Nanobody substitutions against a Rop-like protein

The helical site on this Rop-like protein from Verrucomicrobiota posed a mixed chemical problem. Nonpolar side chains lay among histidines, lysines and a glutamate, so a binder had to cover greasy surface while accommodating polar groups and both kinds of charge.

Target sequence: MDRPAAIAQIREAAKNIALQFMKIHPALPGLNDAETMGDCIKALHEMTVQIEIIKKKVGKLERQDDSTIL

Starting nanobody sequence: EVQLLESGGGLVQAGDSLRLSCAASGRSISDYAMGWFRQAPGKEREFVAAIDSDGDVTYYADSVKGRFTISRDNAKNTVYLQMNSLKPEDTAIYYCAAAKYILIFLDGDLDAMDYWGQGTQVTVSS

Predicted starting complex, target first:
């Protein structure tokens, strides 16, 4: 797998993970427990920050490759 | 400092389409998730649609799903809302907003947005 294919695969996986987090979020009020809902929302935000870091890192690498045309 | 300016609102008939634009100035929105809210007279501001910073992930309120499409052009520093099959219930002031990531739009905390636009009026007559 070359680097462009690896970046594309990582971005697609990151997209799918984010979509699953956004399925969890609207279900949380149905727990009818404010403490559990709050803890889960906090966990979702923490995981989202980590997924965004992955996306930024591969995006930076991609931009560096695009700008090194000899 | 980002300034957000909405445009494209107006008076239309039920079943018509409109495209809203949100032009950003001051600095790039390429690091922000972007979204649209709306506020009908006498109601609270409600979420409509959101898009992540690179445009790969979108999320819609159930009331607009299948009719509205959010998109962005980071090179033009602009976010769009394509509104099809408009209904009188879509009548509202539409606001553009920016946040660090898309999940923030789902929290329902309007104070968590980093930037807000001034709004553009959409009126749908029957």
């Amino acid at each position: 797998m070359d680097r462009p294919a690896a970046i594309a695969q990582i971005r697609e996986a990151a997209k799918n993970i984010a979509l699953q987090f956004m399925k969890i979020h609207p279900a949380l009020p149905g727990l009818n427990d404010a403490e559990t809902m709050g803890d889960c929302i906090k966990a979702l935000h923490e995981m989202t920050v980590q997924i965004e870091i992955i996306k930024k890192k591969v995006g930076k690498l991609e931009r560096q490759d695009d700008s090194t045309i000899l | 400092e980002v300034q957000l300016l909405e445009s494209g609102g107006g008076l239309v008939q039920a079943g018509d389409s409109l495209r809203l634009s949100c032009a950003a100035s001051g600095r790039s929105i390429s690091d922000y998730a972007m979204g649209w809210f709306r506020q009908a007279p006498g109601k609270e501001r409600e979420f409509v649609a959101a898009i992540d910073s690179d445009g790969d992930v979108t999320y819609y309120a159930d009331s607009v799903k299948g009719r509205f499409t959010i998109s962005r052009d980071n090179a033009k520093n602009t976010v769009y809302l394509q509104m099809n099959s408009l209904k009188p219930e879509d009548t509202a002031i539409y606001y553009c907003a920016a946040a660090k990531y898309i999940l923030i739009f789902l929290d329902g905390d309007l104070d968590a947005m980093d930037y807000w636009g001034q709004g553009t009026q959409v009126t749908v007559s029957s």

Numbering runs sequentially along each chain, not by an antibody scheme. All structures and binding outcomes here were predicted, and none was measured.

At the start, the binder's CDR2 aspartates paired with target R11 and K55, while CDR3 lay across target M22, H25 and H45. Each round made substitutions in the parent, the best design up to that point.

Round 1. The binder changed from D to W at position 54 and D to E at position 107, and predicted affinity rose. W54 gave up salt bridges to target R11 and K55 but packed against both, with a backbone hydrogen bond to R11. The longer E107 kept the hydrogen bonds to target H25 and H45 and added packing on H25. Either substitution could have supplied the gain, and both were carried forward.

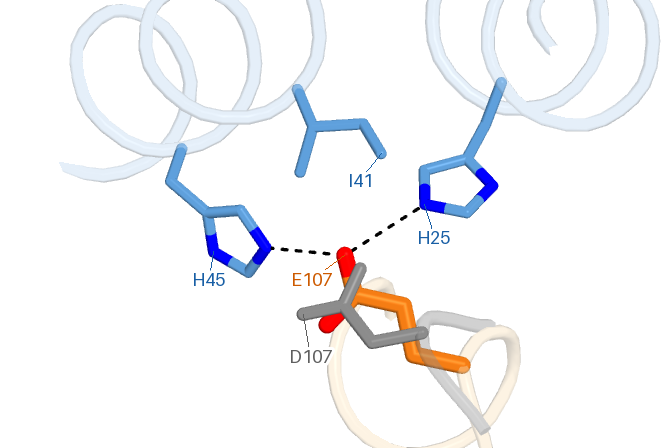
D to E at position 107 beside target H25, I41 and H45, with the old side chain gray, the new one orange and target residues blue. Each close-up shows one of several predicted models, with close polar atoms joined by dashes; only those that persist from model to model count as bonds in the text.

Round 2. With Y to I at position 101, L to F at 103 and I to Y at 104, the design scored far below the parent. It could not be placed reliably on the target, so no new contacts explained the loss. In the parent, which was kept, Y101 and L103 had packed around target H45, while I104 only grazed it.

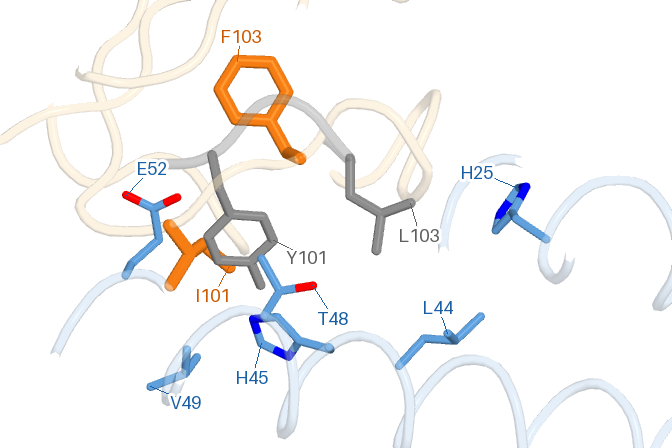
Y to I at 101 and L to F at 103, with target H25, L44, H45, T48, V49 and E52.

Round 3. Y to I at position 101 and L to F at 103, this time alone, were favored by the calculation. I101 lost tyrosine's hydrogen bond to target H45 but still packed on H45, T48 and V49. F103 kept target H25 and L44 and reached F21, M22 and T48, suggesting that a broad ring suited this largely nonpolar patch. The pair entered the parent. By comparison, adding Y104 had caused the previous round's loss, at least in that background.

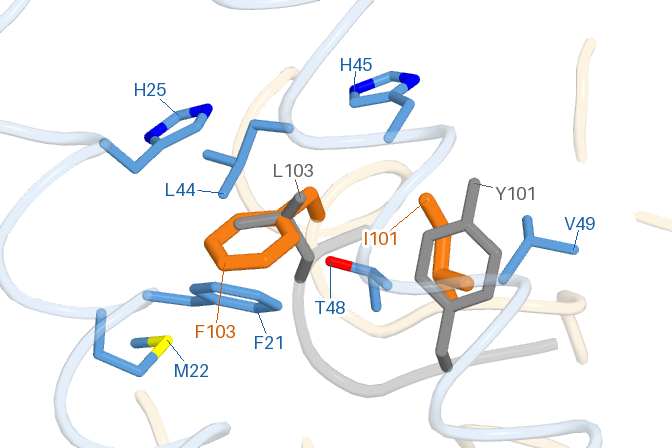
L to F at 103 and Y to I at 101, with target F21, M22, H25, L44, H45, T48 and V49.

Round 4. D to A at position 31, Y to N at 59 and I to R at 102 sent computed binding far down, and no dependable pose emerged. The parent's D31 had rested on target K56 and its Y59 on M22, which I102 only brushed. Lost packing or a new charge near methionine may have contributed. None was retained.

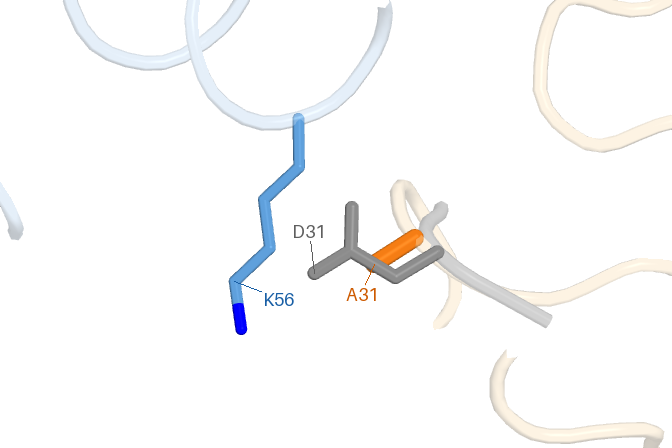
D to A at 31, with target K56.

Round 5. W to D at position 54, I to Y at 104 and L to E at 110 gave a design superior by the score. D54 left target R11 but regained its salt bridge to K55. Y104 packed on target H45, where isoleucine had held no steady contact, and position 110 had no stable contact before or after. All three were carried forward, with credit unresolved. Given round 2, the effect of Y104 apparently depended on the rest of the binder.

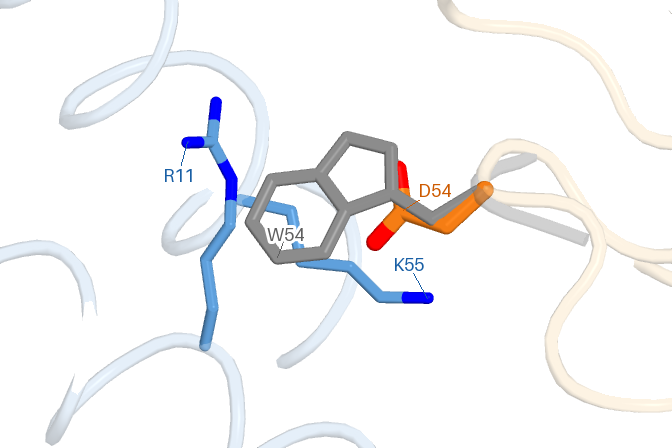
W to D at 54, with target R11 and K55.

Round 6. Predicted affinity fell sharply with I to Y at position 101 and E to Y at 110. Y101 touched target V49 and E52 but lost isoleucine's packing on H45 and T48, while Y110 made no lasting contact. Binder F103 also lost target F21, and binder D31 its salt bridge to target K56. The larger residue at 101 may have shifted the fit, and the parent stood.

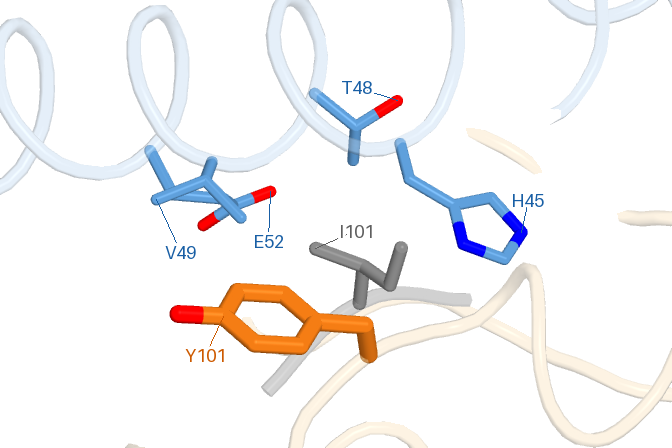
I to Y at 101, with target H45, T48, V49 and E52.

Round 7. I to Y at position 101, combined with E to I at 107, was strongly disfavored by the calculation and was dropped. The pose was too uncertain to read. Isoleucine could not replace the hydrogen bonds from E107 to target H25 and H45, but the tyrosine was an equally plausible cause.

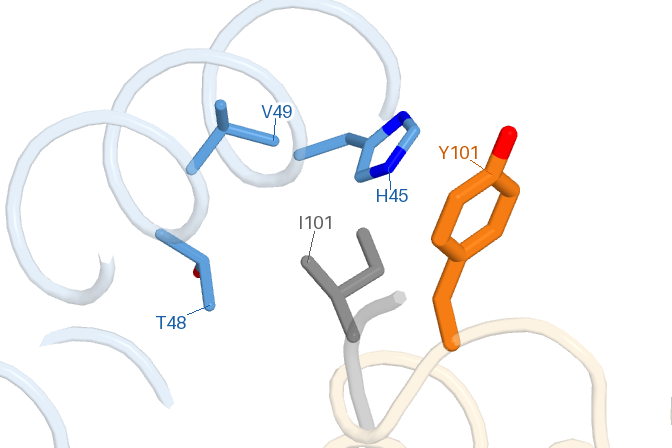
I to Y at 101, with target H45, T48 and V49.

Round 8. The substitutions were D to P at position 54, D to S at 56 and F to L at 103, and the result scored far below the parent. No reliable complex was modelled. The set removed a salt bridge to target K55, altered a residue lying on K15 and took the ring off the F21 patch. Proline may also have strained CDR2. All were discarded.

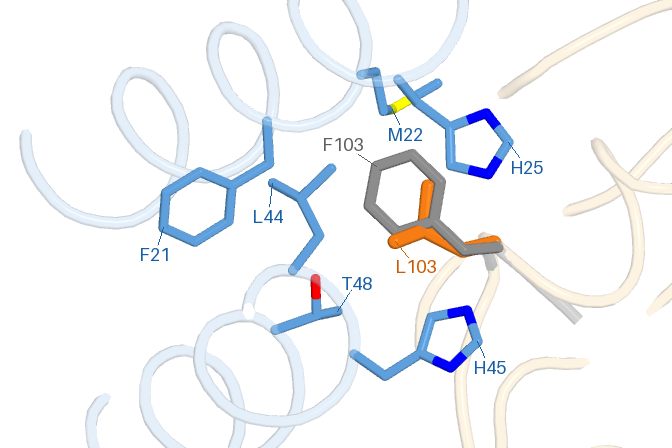
F to L at 103, with target F21, M22, H25, L44, H45 and T48.

Round 9. After I to L at position 102 and E to L at 107, computed binding went down steeply, with no trustworthy pose. The first was a conservative swap at a marginal contact with target M22. Suspicion therefore fell on L107, which had no polar group to offer the target's histidines. The parent was unchanged.

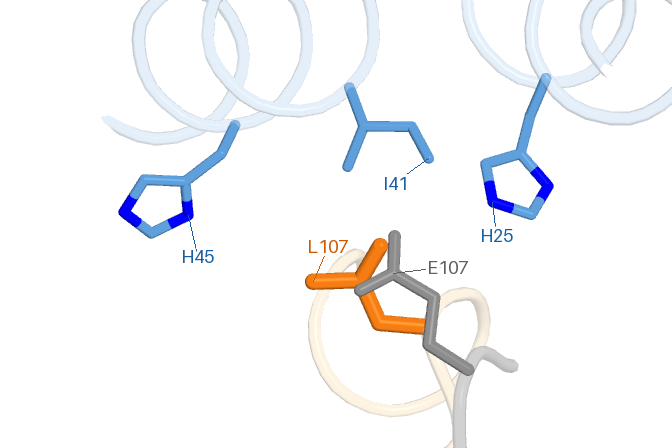
E to L at 107, with target H25, I41 and H45.

Round 10. I to G at position 101 with F to Y at 103 proved far inferior by the score. Lacking a side chain, G101 only skimmed target T48 and E52. Y103 hydrogen-bonded to target H25 but left F21 and M22, and binder E107 lost its own bond to H25. The new hydrogen bond seemed a poor trade for nonpolar packing, and neither substitution was kept.

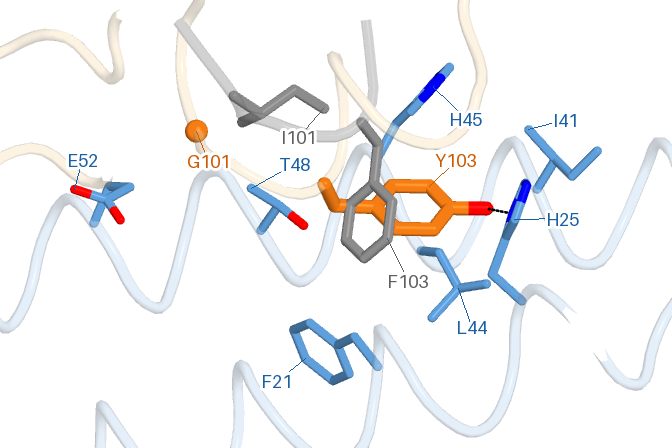
F to Y at 103 and I to G at 101, with target F21, H25, I41, L44, H45, T48 and E52.

Round 11. D to S at position 31 and S to R at 53 lowered predicted affinity greatly, leaving the pose unresolved and the parent in place. D31 had formed a salt bridge with target K56, and S53 a hydrogen bond with target E52. Removing an acid and adding a bulky cation near the target's lysines was probably unfavorable.

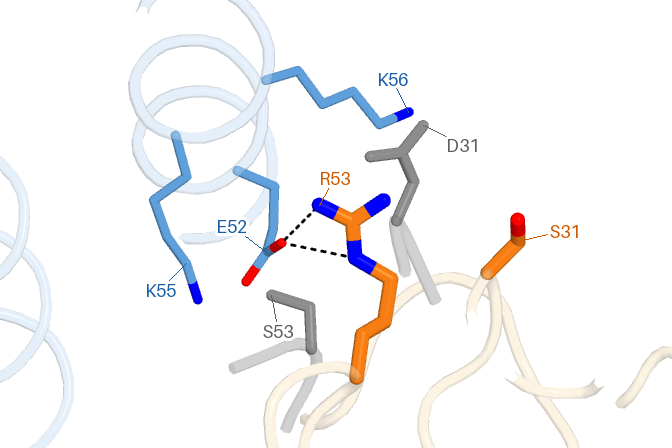
S to R at 53 and D to S at 31, with target E52, K55 and K56.

Round 12. A design with D to S at position 56 and I to H at 101 scored far below the parent and was set aside. S56 still packed on target K15. H101 held target H45 and T48 but lost V49, and binder V57 lost target L19. Histidine may have matched the nonpolar surface less well, but these small contact changes did not fully explain so large a drop.

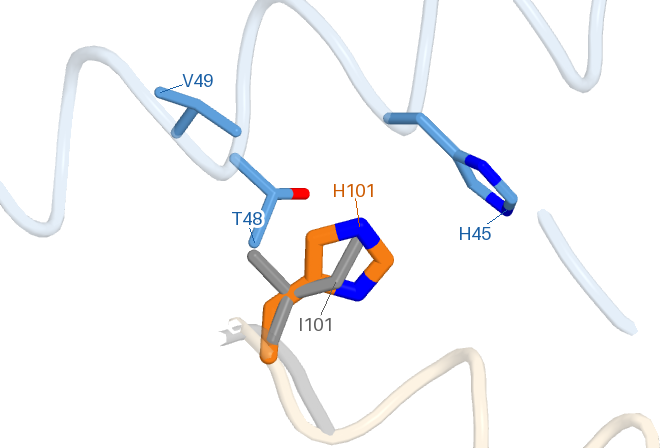
I to H at 101, with target H45, T48 and V49.

Round 13. The calculation heavily disfavored D to E at position 52 with F to M at 103. The binder's new glutamate, like the aspartate, paired with target K55 while sitting near the like-charged target E52. M103 kept target F21, M22 and H25 but exchanged L44 and T48 for H45, and binder I101 lost target V49. A flexible chain perhaps filled the patch less well than a ring. The parent remained.

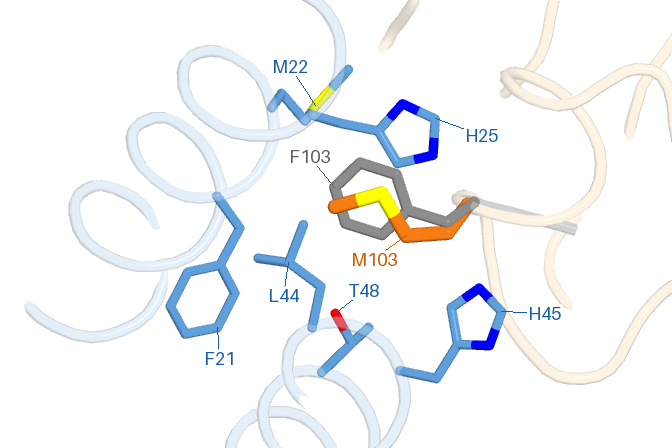
F to M at 103, with target F21, M22, H25, L44, H45 and T48.

Round 14. With V to F at position 57, K to Y at 100 and E to Q at 107, computed binding dropped far and no credible pose was found. V57 had fitted against target A18, L19 and M22, where a ring might crowd, while K100 had scarcely reached target E52. Glutamine could still hydrogen-bond, so the charge at 107 may have mattered, though this round could not show it. The set was rejected.

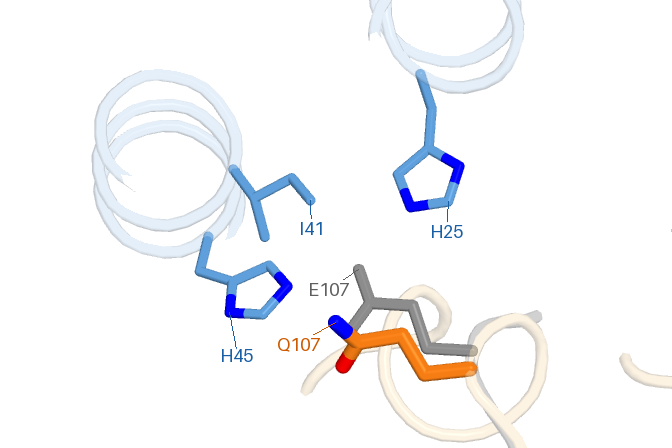
E to Q at 107, laid onto the parent's pose, with target H25, I41 and H45.

Round 15. S to K at position 53 and Y to N at 104 were inferior by the score, a plain rather than a large loss. K53 replaced serine's hydrogen bond to target E52 with a salt bridge, but N104 hardly reached target H45. Packing on target L19, V49 and K56 also went, which may have outweighed the new ion pair. Neither was adopted.

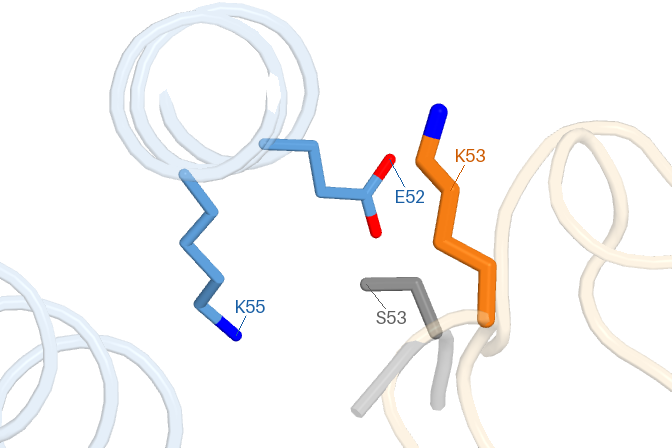
S to K at 53, with target E52 and K55.

Round 16. I to Y at position 101 and F to L at 103 restored the starting residues, and predicted affinity fell a long way. Y101 packed on target T48, V49 and E52 but missed H45, while L103 traded T48 for H45. Binder D31 and S53 lost their links to target K56 and E52. The pair was not kept, and the result agreed with round 3.

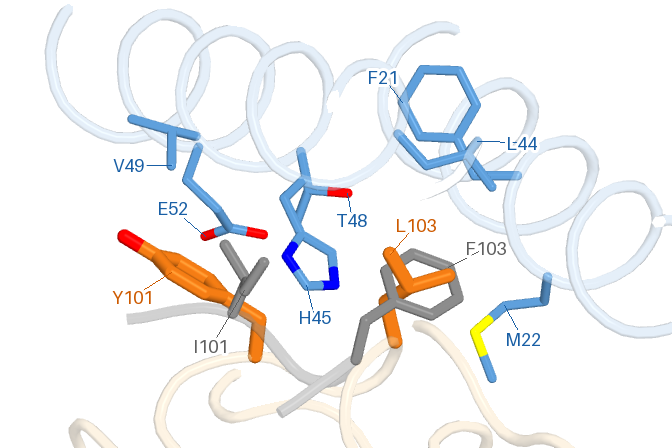
F to L at 103 and I to Y at 101, with target F21, M22, L44, H45, T48, V49 and E52.

The best design overall came from round 5. It carried I101, F103, Y104, E107 and E110, scored far above the start and had a confidently predicted interface.

Final nanobody sequence: EVQLLESGGGLVQAGDSLRLSCAASGRSISDYAMGWFRQAPGKEREFVAAIDSDGDVTYYADSVKGRFTISRDNAKNTVYLQMNSLKPEDTAIYYCAAAKIIFYFLEGDEDAMDYWGQGTQVTVSS

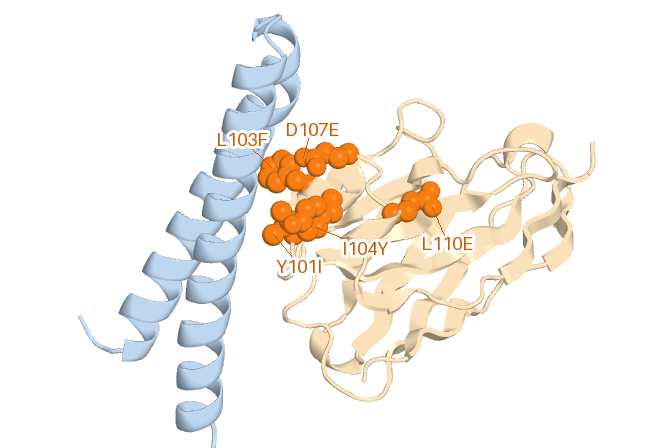
The final complex, with the target pale blue, the binder pale orange and side chains that differ from the start as orange spheres.

The predictions favored a nonpolar center with acidic edges. The best-supported feature was the binder pair I101 and F103: a branched aliphatic side chain on target H45, T48 and V49, and a plain aromatic ring across target F21, M22, H25, L44 and T48. Binder V57, Y59 and L106 added cover on target M22, and Y104 on H45. Around them, the calculation preferred an acid at binder 107 for the target's histidines, aspartates at binder 31 and 54 facing target K56 and K55, and a small hydrogen-bonding residue at binder 53 for target E52.

Disfavored designs had Y, H or G at binder 101 in place of isoleucine, L, M or Y in place of F103, an uncharged residue at 107, or a long cation at 53. Because those substitutions always came with others, they marked predicted risks rather than isolated effects.